# Nanobody substitutions against a Deinococcus STAS-like domain-containing protein

The target is a STAS-like domain-containing protein from Deinococcus.

Target sequence: MMMSKVYSKMDFFTLKIAEFLGTEICISQSDGEKVFKEIYSRFQRNERVNLSFANVKFLISAFLNPSLGMLYKYYTPEYLNENLKLSEIAPSQMAMVKEVLRNAKEYYNDQQKAMRDLEDAEESI

Starting nanobody (VHH), numbered sequentially along the chain: DVQLQASGGGSVQAGGSLRLSCVASQNILSIEVMGWYRQVPGSQRERVALIQEADVYYAGSVEGRFTISRDNAKNSIYLQMNNLKPEDSAVYYCRAYNDGSYWGQGTQVTVSS

Predicted complex (target, then binder):
Amino acid sequence: MMMSKVYSKMDFFTLKIAEFLGTEICISQSDGEKVFKEIYSRFQRNERVNLSFANVKFLISAFLNPSLGMLYKYYTPEYLNENLKLSEIAPSQMAMVKEVLRNAKEYYNDQQKAMRDLEDAEESI
Amino acid sequence: DVQLQASGGGSVQAGGSLRLSCVASQNILSIEVMGWYRQVPGSQRERVALIQEADVYYAGSVEGRFTISRDNAKNSIYLQMNNLKPEDSAVYYCRAYNDGSYWGQGTQVTVSS
Repeated sequence: MMMSKVYSKMDFFTLKIAEFLGTEICISQSDGEKVFKEIYSRFQRNERVNLSFANVKFLISAFLNPSLGMLYKYYTPEYLNENLKLSEIAPSQMAMVKEVLRNAKEYYNDQQKAMRDLEDAEESI
Repeated sequence: DVQLQASGGGSVQAGGSLRLSCVASQNILSIEVMGWYRQVPGSQRERVALIQEADVYYAGSVEGRFTISRDNAKNSIYLQMNNLKPEDSAVYYCRAYNDGSYWGQGTQVTVSS
């Protein structure tokens, strides 16, 4: 029997993907977006999130990109390392989760670098 | 993009069997999830079965009667349908998931009592 979580200033709120979505099948981009919006909303309220993969049976990159990958658009890797935990990822799913996070981190870092390069060019003119 | 070609539909009597096949245009090892959906006129497509590596899912209405499998050498997935019932009559579609999702053309299954 799972106990309900009570928020505290320094505790992580556990968001259980399968319970939150009502499904163990995480193969929808729109469901990925729902997870992102919930995490984003909690970060905006200065809450920390533990995203639990318990009971997730099917998982694809098209779900993970809009749920977790998108977080790197709005938050630095340092912020996410301090405020987001991922837990209960099945061994068979670990490689995909790591690859999505690595790719998203690199993608949005490249966009941030490109914006700095454009900004520097405008200053030199 | 993934192109999918489904086949194997037909007419059978209740209690009979059919095997559906779906051939993918690209190596199915690069496709993260594949599966079968079905649709009766006037309804939304319903999920019948999924396969991801060794993991399988079945709708409750078909569990124990249908078996999804894959053959990587033939770039294909299959749906073995046993003990067919009239309520299994539908257009069956295969679907592939990776960065997006792709549908095959439907194949009609008709089960008469």

All structures and binding changes described here are computational predictions, not experimental observations.

## CDR3 and the CDR1 contact with target Ser61

The first mutant, D99K, reverses the charge of CDR3 Asp99, whose backbone hydrogen-bonds to target Gln29. It is predicted to impair binding, so the starting design remains the incumbent. Lys99 makes no consistent contact with the target. Because the lost bond came from the backbone, the side chain may matter indirectly, by influencing how the loop sits.

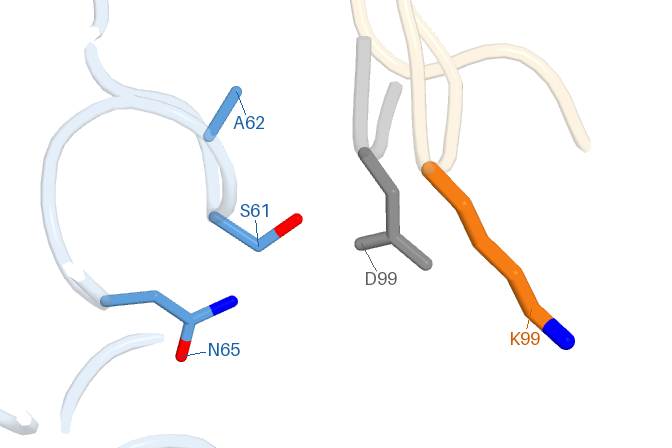
D99K near target Ser61, Ala62 and Asn65, with the old side chain in gray, the new one in orange and target residues in blue. Here and below, any dashes link polar atoms that lie close in one sampled model; a bond that most other predictions lack is treated as absent in the text.

E32L + Y57V changes two loops. In CDR1, Glu32 packs against target Ile60 and Met96 and hydrogen-bonds to target Ser61, including its backbone. In CDR2, Tyr57 rests on target Ile25 and Phe58. The pair is computed to be strongly unfavorable, and the mutant cannot be placed reliably on the target. Leucine's side chain cannot hydrogen-bond and valine has less reach than tyrosine, so either could contribute.

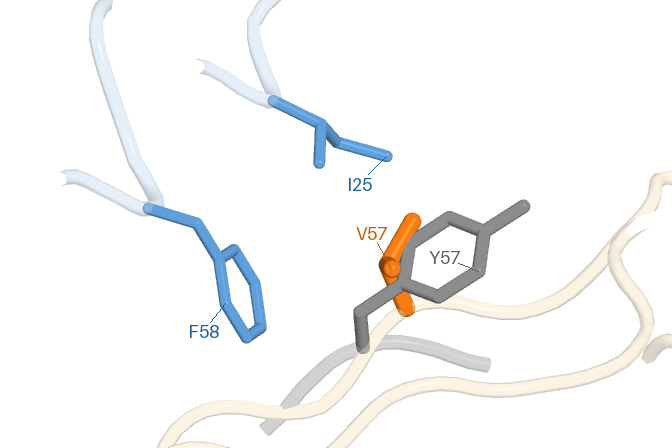
Y57V beside target Ile25 and Phe58.

E32T + V33A shortens both Glu32 and its CDR1 neighbor Val33, which lies against target Phe58 and Ile60. Binding is predicted to diminish sharply, again without a dependable model of the complex. Threonine is polar but may be too short to reach target Ser61, although this mutant cannot separate the two substitutions.

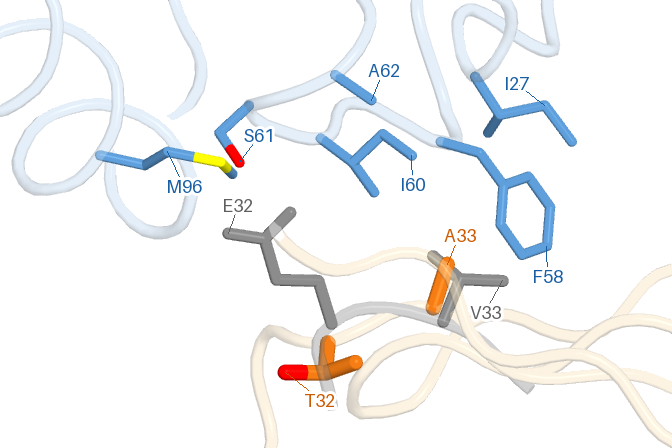
E32T + V33A with target Ile27, Phe58, Ile60, Ser61, Ala62 and Met96.

D99E keeps the negative charge of Asp99, the backbone partner of target Gln29, and adds one methylene. This substitution is computed to be unfavorable. Glu99 only grazes target Ala62, and the bond to Gln29 is gone. Charge alone is evidently insufficient, and aspartate's shorter shape may suit the loop better.

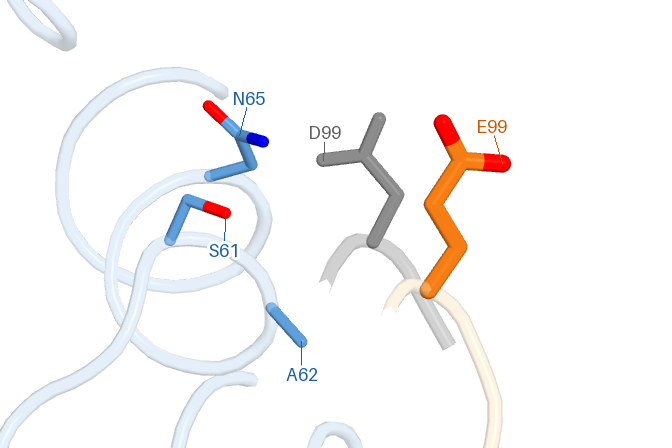
D99E near target Ser61, Ala62 and Asn65.

E32R places a long, positive side chain where Glu32 meets target Ile60, Ser61 and Met96. On its own, it is predicted to impair binding severely, and no credible bound arrangement emerges. A carboxylate can accept hydrogen bonds from a backbone NH and a serine hydroxyl, whereas arginine's side chain is a donor. That mismatch, along with the extra bulk, is a likely cause.

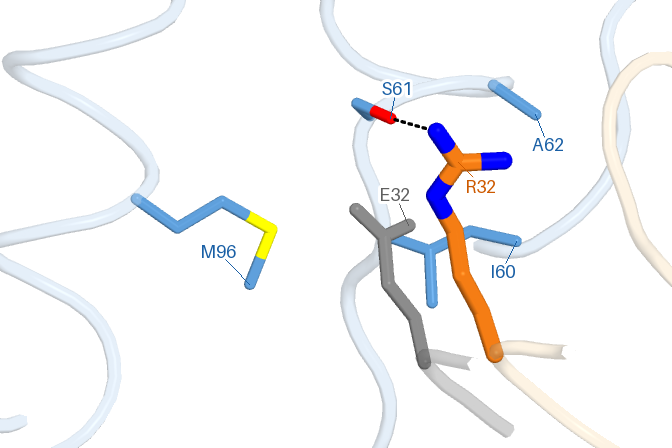
E32R facing target Ile60, Ser61, Ala62 and Met96.

## The CDR2 edge and the CDR1 contact

D55G removes the side chain of CDR2 Asp55, which only brushes target Lys57 and Phe58. The substitution is computed to be highly unfavorable and leaves the nanobody's placement uncertain. Such light contacts do not explain so large an effect. Glycine may loosen CDR2, or the acid may have offered a useful attraction to target Lys57.

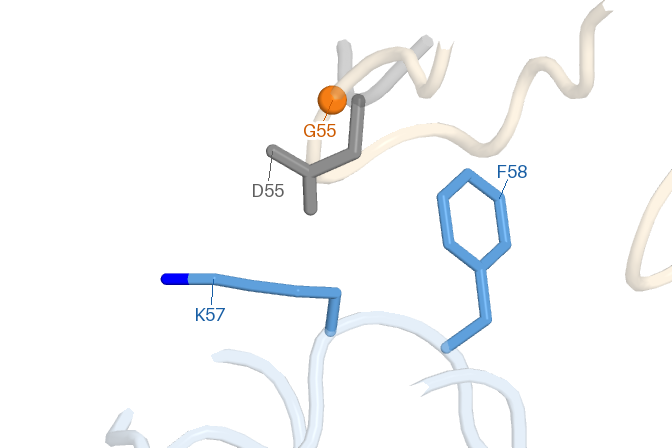
D55G beside target Lys57 and Phe58.

E32S offers a small hydroxyl in place of the carboxylate that bonds to target Ser61. This mutant is predicted to diminish binding greatly and has no well-defined bound structure. Serine can hydrogen-bond, but it lacks the charge and probably the length to span the gap or cover target Ile60 and Met96.

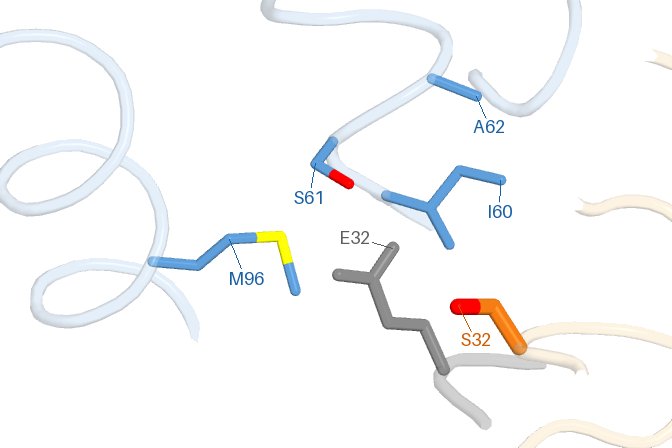
E32S with target Ile60, Ser61, Ala62 and Met96.

E32L + L50F combines leucine at the Ser61 contact with a larger residue at CDR2 Leu50, which sits against target Ile25, Ile27 and Phe58. Together they are computed to be very unfavorable, and the complex cannot be modelled with confidence. Losing the Glu32 hydrogen bonds could account for this, so little can be concluded about Phe50. The starting design is still the incumbent.

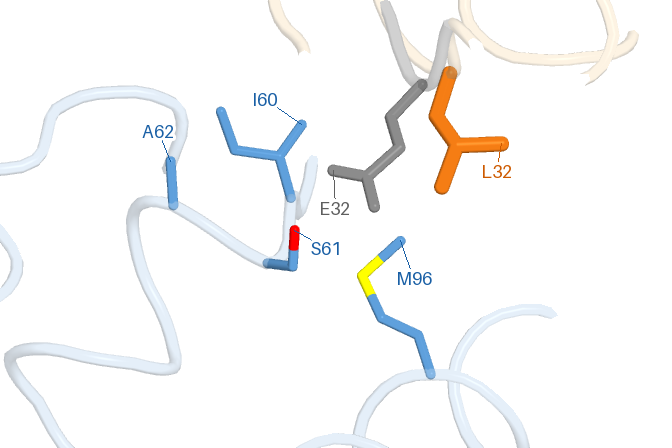
E32L, laid onto the incumbent's pose, near target Ile60, Ser61, Ala62 and Met96.

## CDR3 along target Ile27, Ile60 and Ala62

Y97F + G100R removes the hydroxyl from Tyr97, which packs against target Ile27 and Ile60, and adds a side chain at Gly100, which lightly touches target Gln29 and Ala62. The pair is predicted to improve binding and becomes the incumbent. Phe97 keeps both isoleucine contacts, Arg100 just reaches target Ala62, and binder Asn98 gains a backbone-to-backbone hydrogen bond with that same alanine. A fully nonpolar ring may suit the isoleucines, and replacing glycine may steady the loop, but neither substitution can be credited alone.

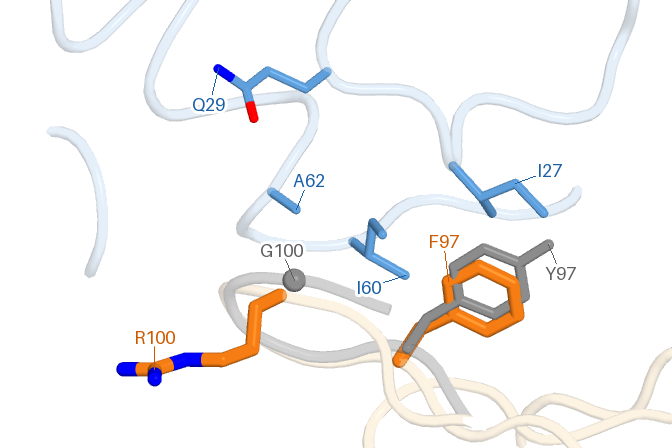
Y97F + G100R with target Ile27, Gln29, Ile60 and Ala62.

D99S is made on this new background, where Asp99 only skims target Ser61, Ala62 and Asn65. It is predicted to diminish binding, even though the backbone of Ser99 forms a hydrogen bond to target Ser61. Contacts therefore do not explain the result. With lysine, glutamate and serine all faring worse, a short acidic side chain may be what best supports this part of CDR3.

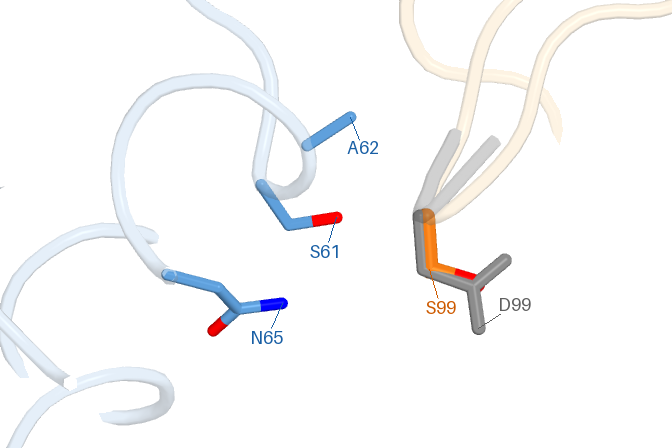
D99S near target Ser61, Ala62 and Asn65.

## CDR2 around target Phe58

Y57D trades the ring of Tyr57, lying on target Ile25 and Phe58, for a small acid. Predicted binding is essentially unchanged, and the incumbent keeps its tyrosine. Asp57 still contacts both residues, while the backbone of binder Val56 gains a hydrogen bond to target Lys57. That bond may offset the smaller packing surface, and an aromatic ring appears not to be essential here.

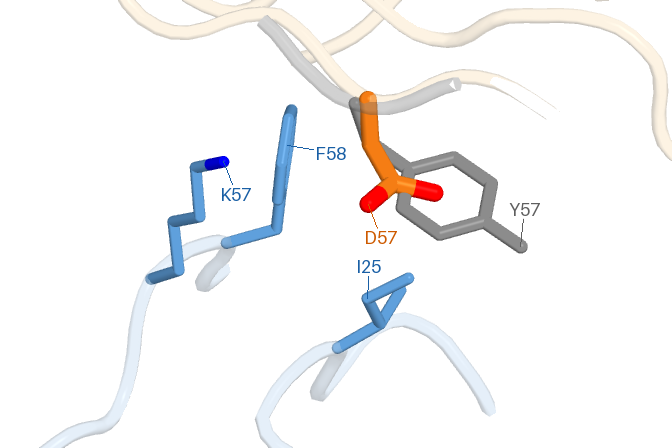
Y57D with target Ile25, Lys57 and Phe58.

Q52Y puts an aromatic ring at CDR2 Gln52, which packs against target Phe58 and hydrogen-bonds to the backbone of target Leu59. The mutant is computed to be strongly unfavorable, with no trustworthy placement on the target. Glutamine's slim, flexible amide can reach a backbone group, whereas tyrosine probably holds its hydroxyl in the wrong place and crowds the site.

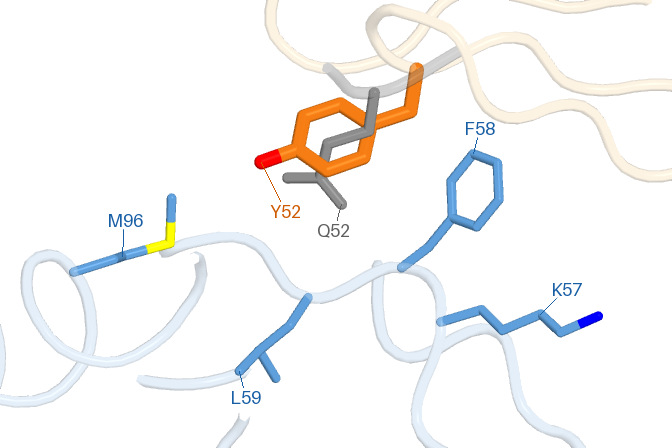
Q52Y near target Lys57, Phe58, Leu59 and Met96.

## The target's hydrophobic patch and its polar border

F97K replaces the CDR3 ring on target Ile27 and Ile60 with a flexible, charged chain. Binding is predicted to be impaired. Lys97 keeps the Ile60 contact and hydrogen-bonds to target Gln29, as does the backbone of binder Asp99. However, Lys97 leaves target Ile27, binder Glu32 loses target Met96, and the backbone bond between binder Asn98 and target Ala62 disappears. The new polar contacts seem a poor exchange for that packing and loop alignment.

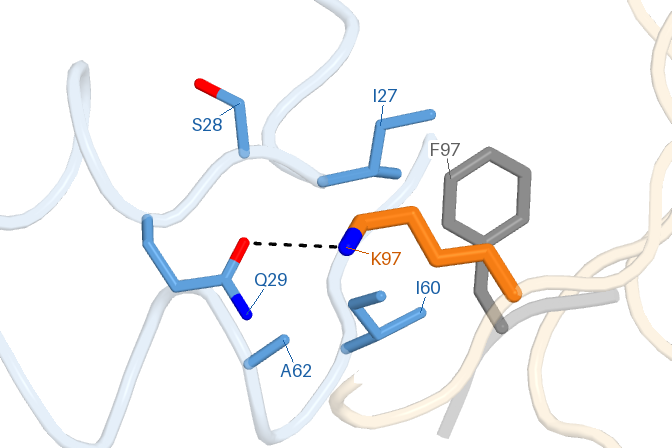
F97K with target Ile27, Ser28, Gln29, Ile60 and Ala62.

E32Q + L50I makes two conservative substitutions. One neutralizes Glu32, which bonds to target Ser61 and packs against Ile60, Ser61 and Met96. The other moves the branch point of Leu50, which contacts target Ile25, Ile27 and Phe58. This mutant is predicted to impair binding heavily. Yet Gln32 preserves the glutamate's contacts, Ile50 loses only target Ile27, and binder Asp55 packs against target Phe58 as binder Val33 lets go of it. These small shifts hardly explain the size of the loss. A neutral amide may form weaker hydrogen bonds than a carboxylate, but Ile50 could also be responsible.

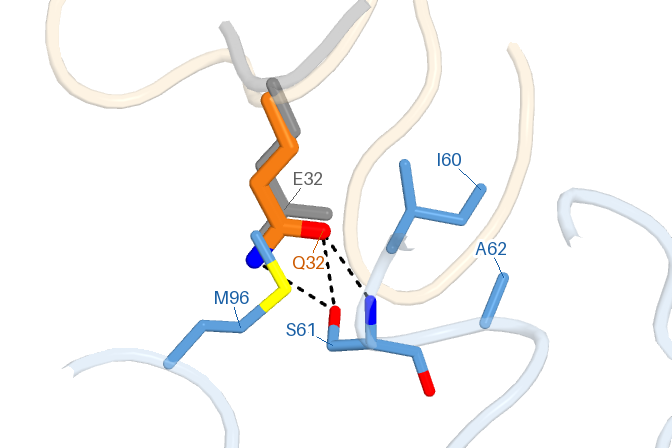
E32Q facing target Ile60, Ser61, Ala62 and Met96.

Y57M tests a flexible, nonpolar chain where Tyr57 covers target Ile25 and Phe58. It is computed to be unfavorable. Met57 touches the same two residues, so the contacts give no clear reason. Since aspartate was tolerated, hydrophobicity alone does not seem to decide what fits this position.

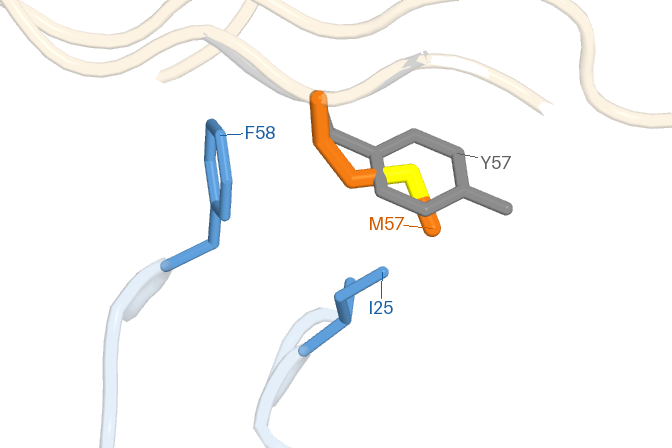
Y57M beside target Ile25 and Phe58.

Q52F substitutes a purely nonpolar ring for Gln52, with its packing on target Phe58 and its bond to the backbone of target Leu59. The substitution is predicted to diminish binding drastically, leaving the bound arrangement unresolved. Phenylalanine's side chain cannot replace that hydrogen bond. Taken with Q52Y, this suggests that the site needs a slender polar group more than another ring beside Phe58.

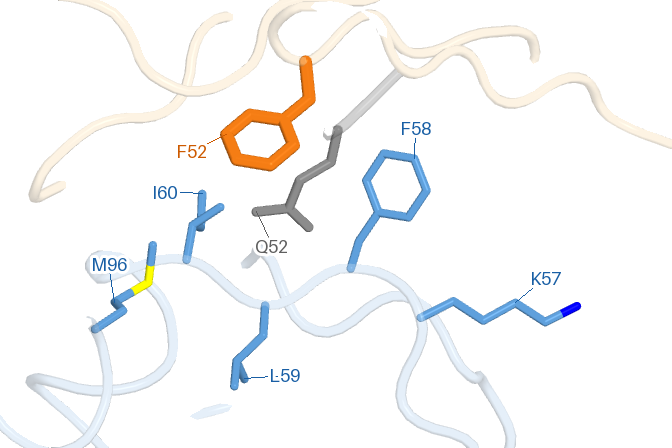
Q52F near target Lys57, Phe58, Leu59, Ile60 and Met96.

V33A, now made alone, trims the CDR1 valine that lies against target Phe58 and Ile60. It is predicted to boost binding, and the mutant becomes the incumbent, retaining Phe97 and Arg100. Ala33 has only a faint contact with target Ile60, while binder Asp55 now packs against target Phe58. The smaller residue may let the neighboring loops settle more comfortably. The result also points to threonine as the likely problem in E32T + V33A, although that pair was made on the starting design.

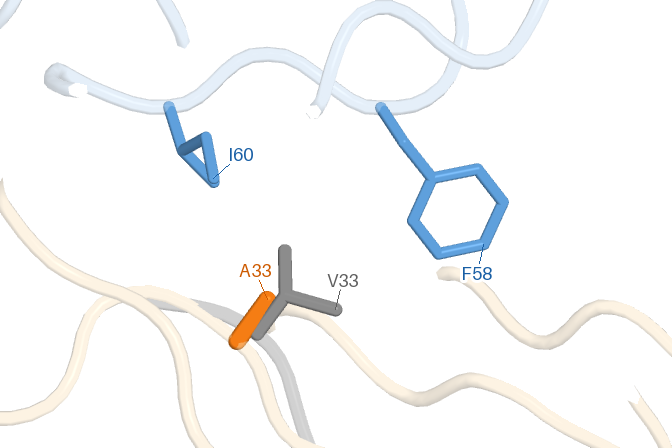
V33A beside target Phe58 and Ile60.

## CDR1 and CDR3 around target Ile60 to Ala62

E32R + N98G alters both Glu32, at target Ile60, Ser61 and Met96, and Asn98, whose backbone pairs with that of target Ala62. The combination is computed to be severely unfavorable and yields no reliable complex. E32R already had a large effect alone, so the role of Gly98 is unknown. Glycine could in principle keep the backbone bond, though it would make the loop more flexible.

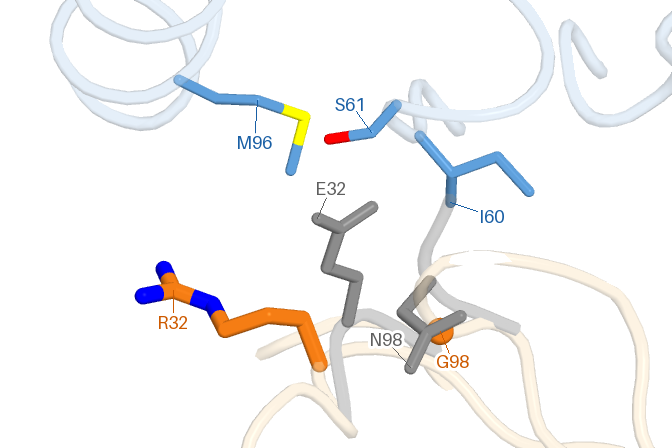
E32R + N98G, laid onto the incumbent's pose, near target Ile60, Ser61 and Met96.

F97W enlarges the ring that Phe97 presents to target Ile27 and Ile60. This mutant is predicted to impair binding, and phenylalanine stays. Trp97 contacts the same two isoleucines, so lost contacts are not the explanation. The broader indole, with its polar NH, may simply fit this surface less well.

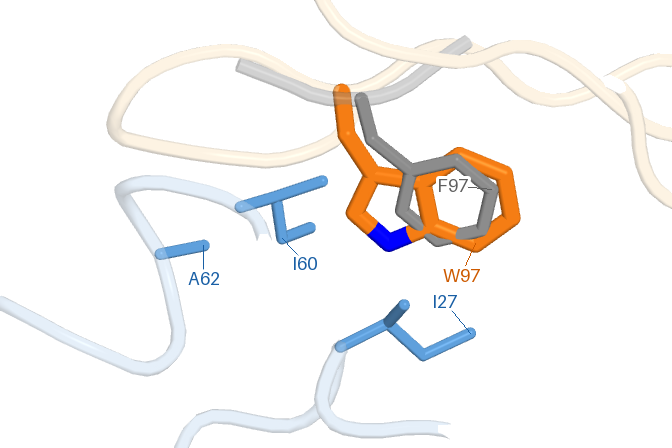
F97W with target Ile27, Ile60 and Ala62.

## What this target wants from a binder

The best design carries V33A + Y97F + G100R. It is predicted to improve binding greatly over the starting nanobody, and its interface is modelled with confidence.

Best design: DVQLQASGGGSVQAGGSLRLSCVASQNILSIEAMGWYRQVPGSQRERVALIQEADVYYAGSVEGRFTISRDNAKNSIYLQMNNLKPEDSAVYYCRAFNDRSYWGQGTQVTVSS

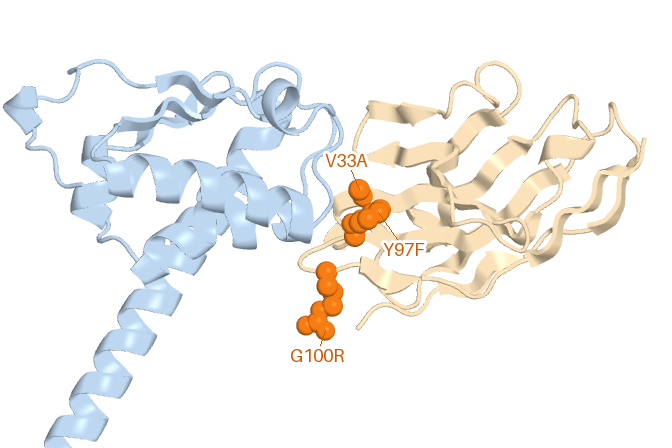
The whole final complex, with the target in pale blue, the binder in pale orange and the side chains that differ from the start as orange spheres.

The predictions favor a binder that covers the hydrophobic patch of target Ile25, Ile27, Phe58 and Ile60 while hydrogen-bonding to the backbone at target Leu59, Ser61 and Ala62. Binder Glu32 supplies the Ser61 bonds, and every mutant that replaces it fares much worse, although only arginine and serine were tested alone. Binder Gln52 supplies the Leu59 bond and appears to need a slim, polar side chain. Binder Asn98 reaches Ala62 through its backbone, a bond that arrives with Phe97 and Arg100 together.

Over the patch, the predictions favor moderate size: phenylalanine over tryptophan or lysine at binder position 97, and alanine over valine at 33. Leu50 is the cautious choice against target Ile25 and Phe58, since its replacements were never isolated. Position 57 accepts tyrosine or aspartate, and framework Arg47, which packs against target Ile25, is untested. Asp55 and Asp99 are worth keeping despite their modest contacts.

The substitutions to avoid are short or positive residues at binder position 32, aromatic rings at 52, glycine at 55, methionine at 57, and lysine, glutamate or serine at 99. An added hydrogen bond or a larger side chain is not enough in itself to improve predicted binding on this surface.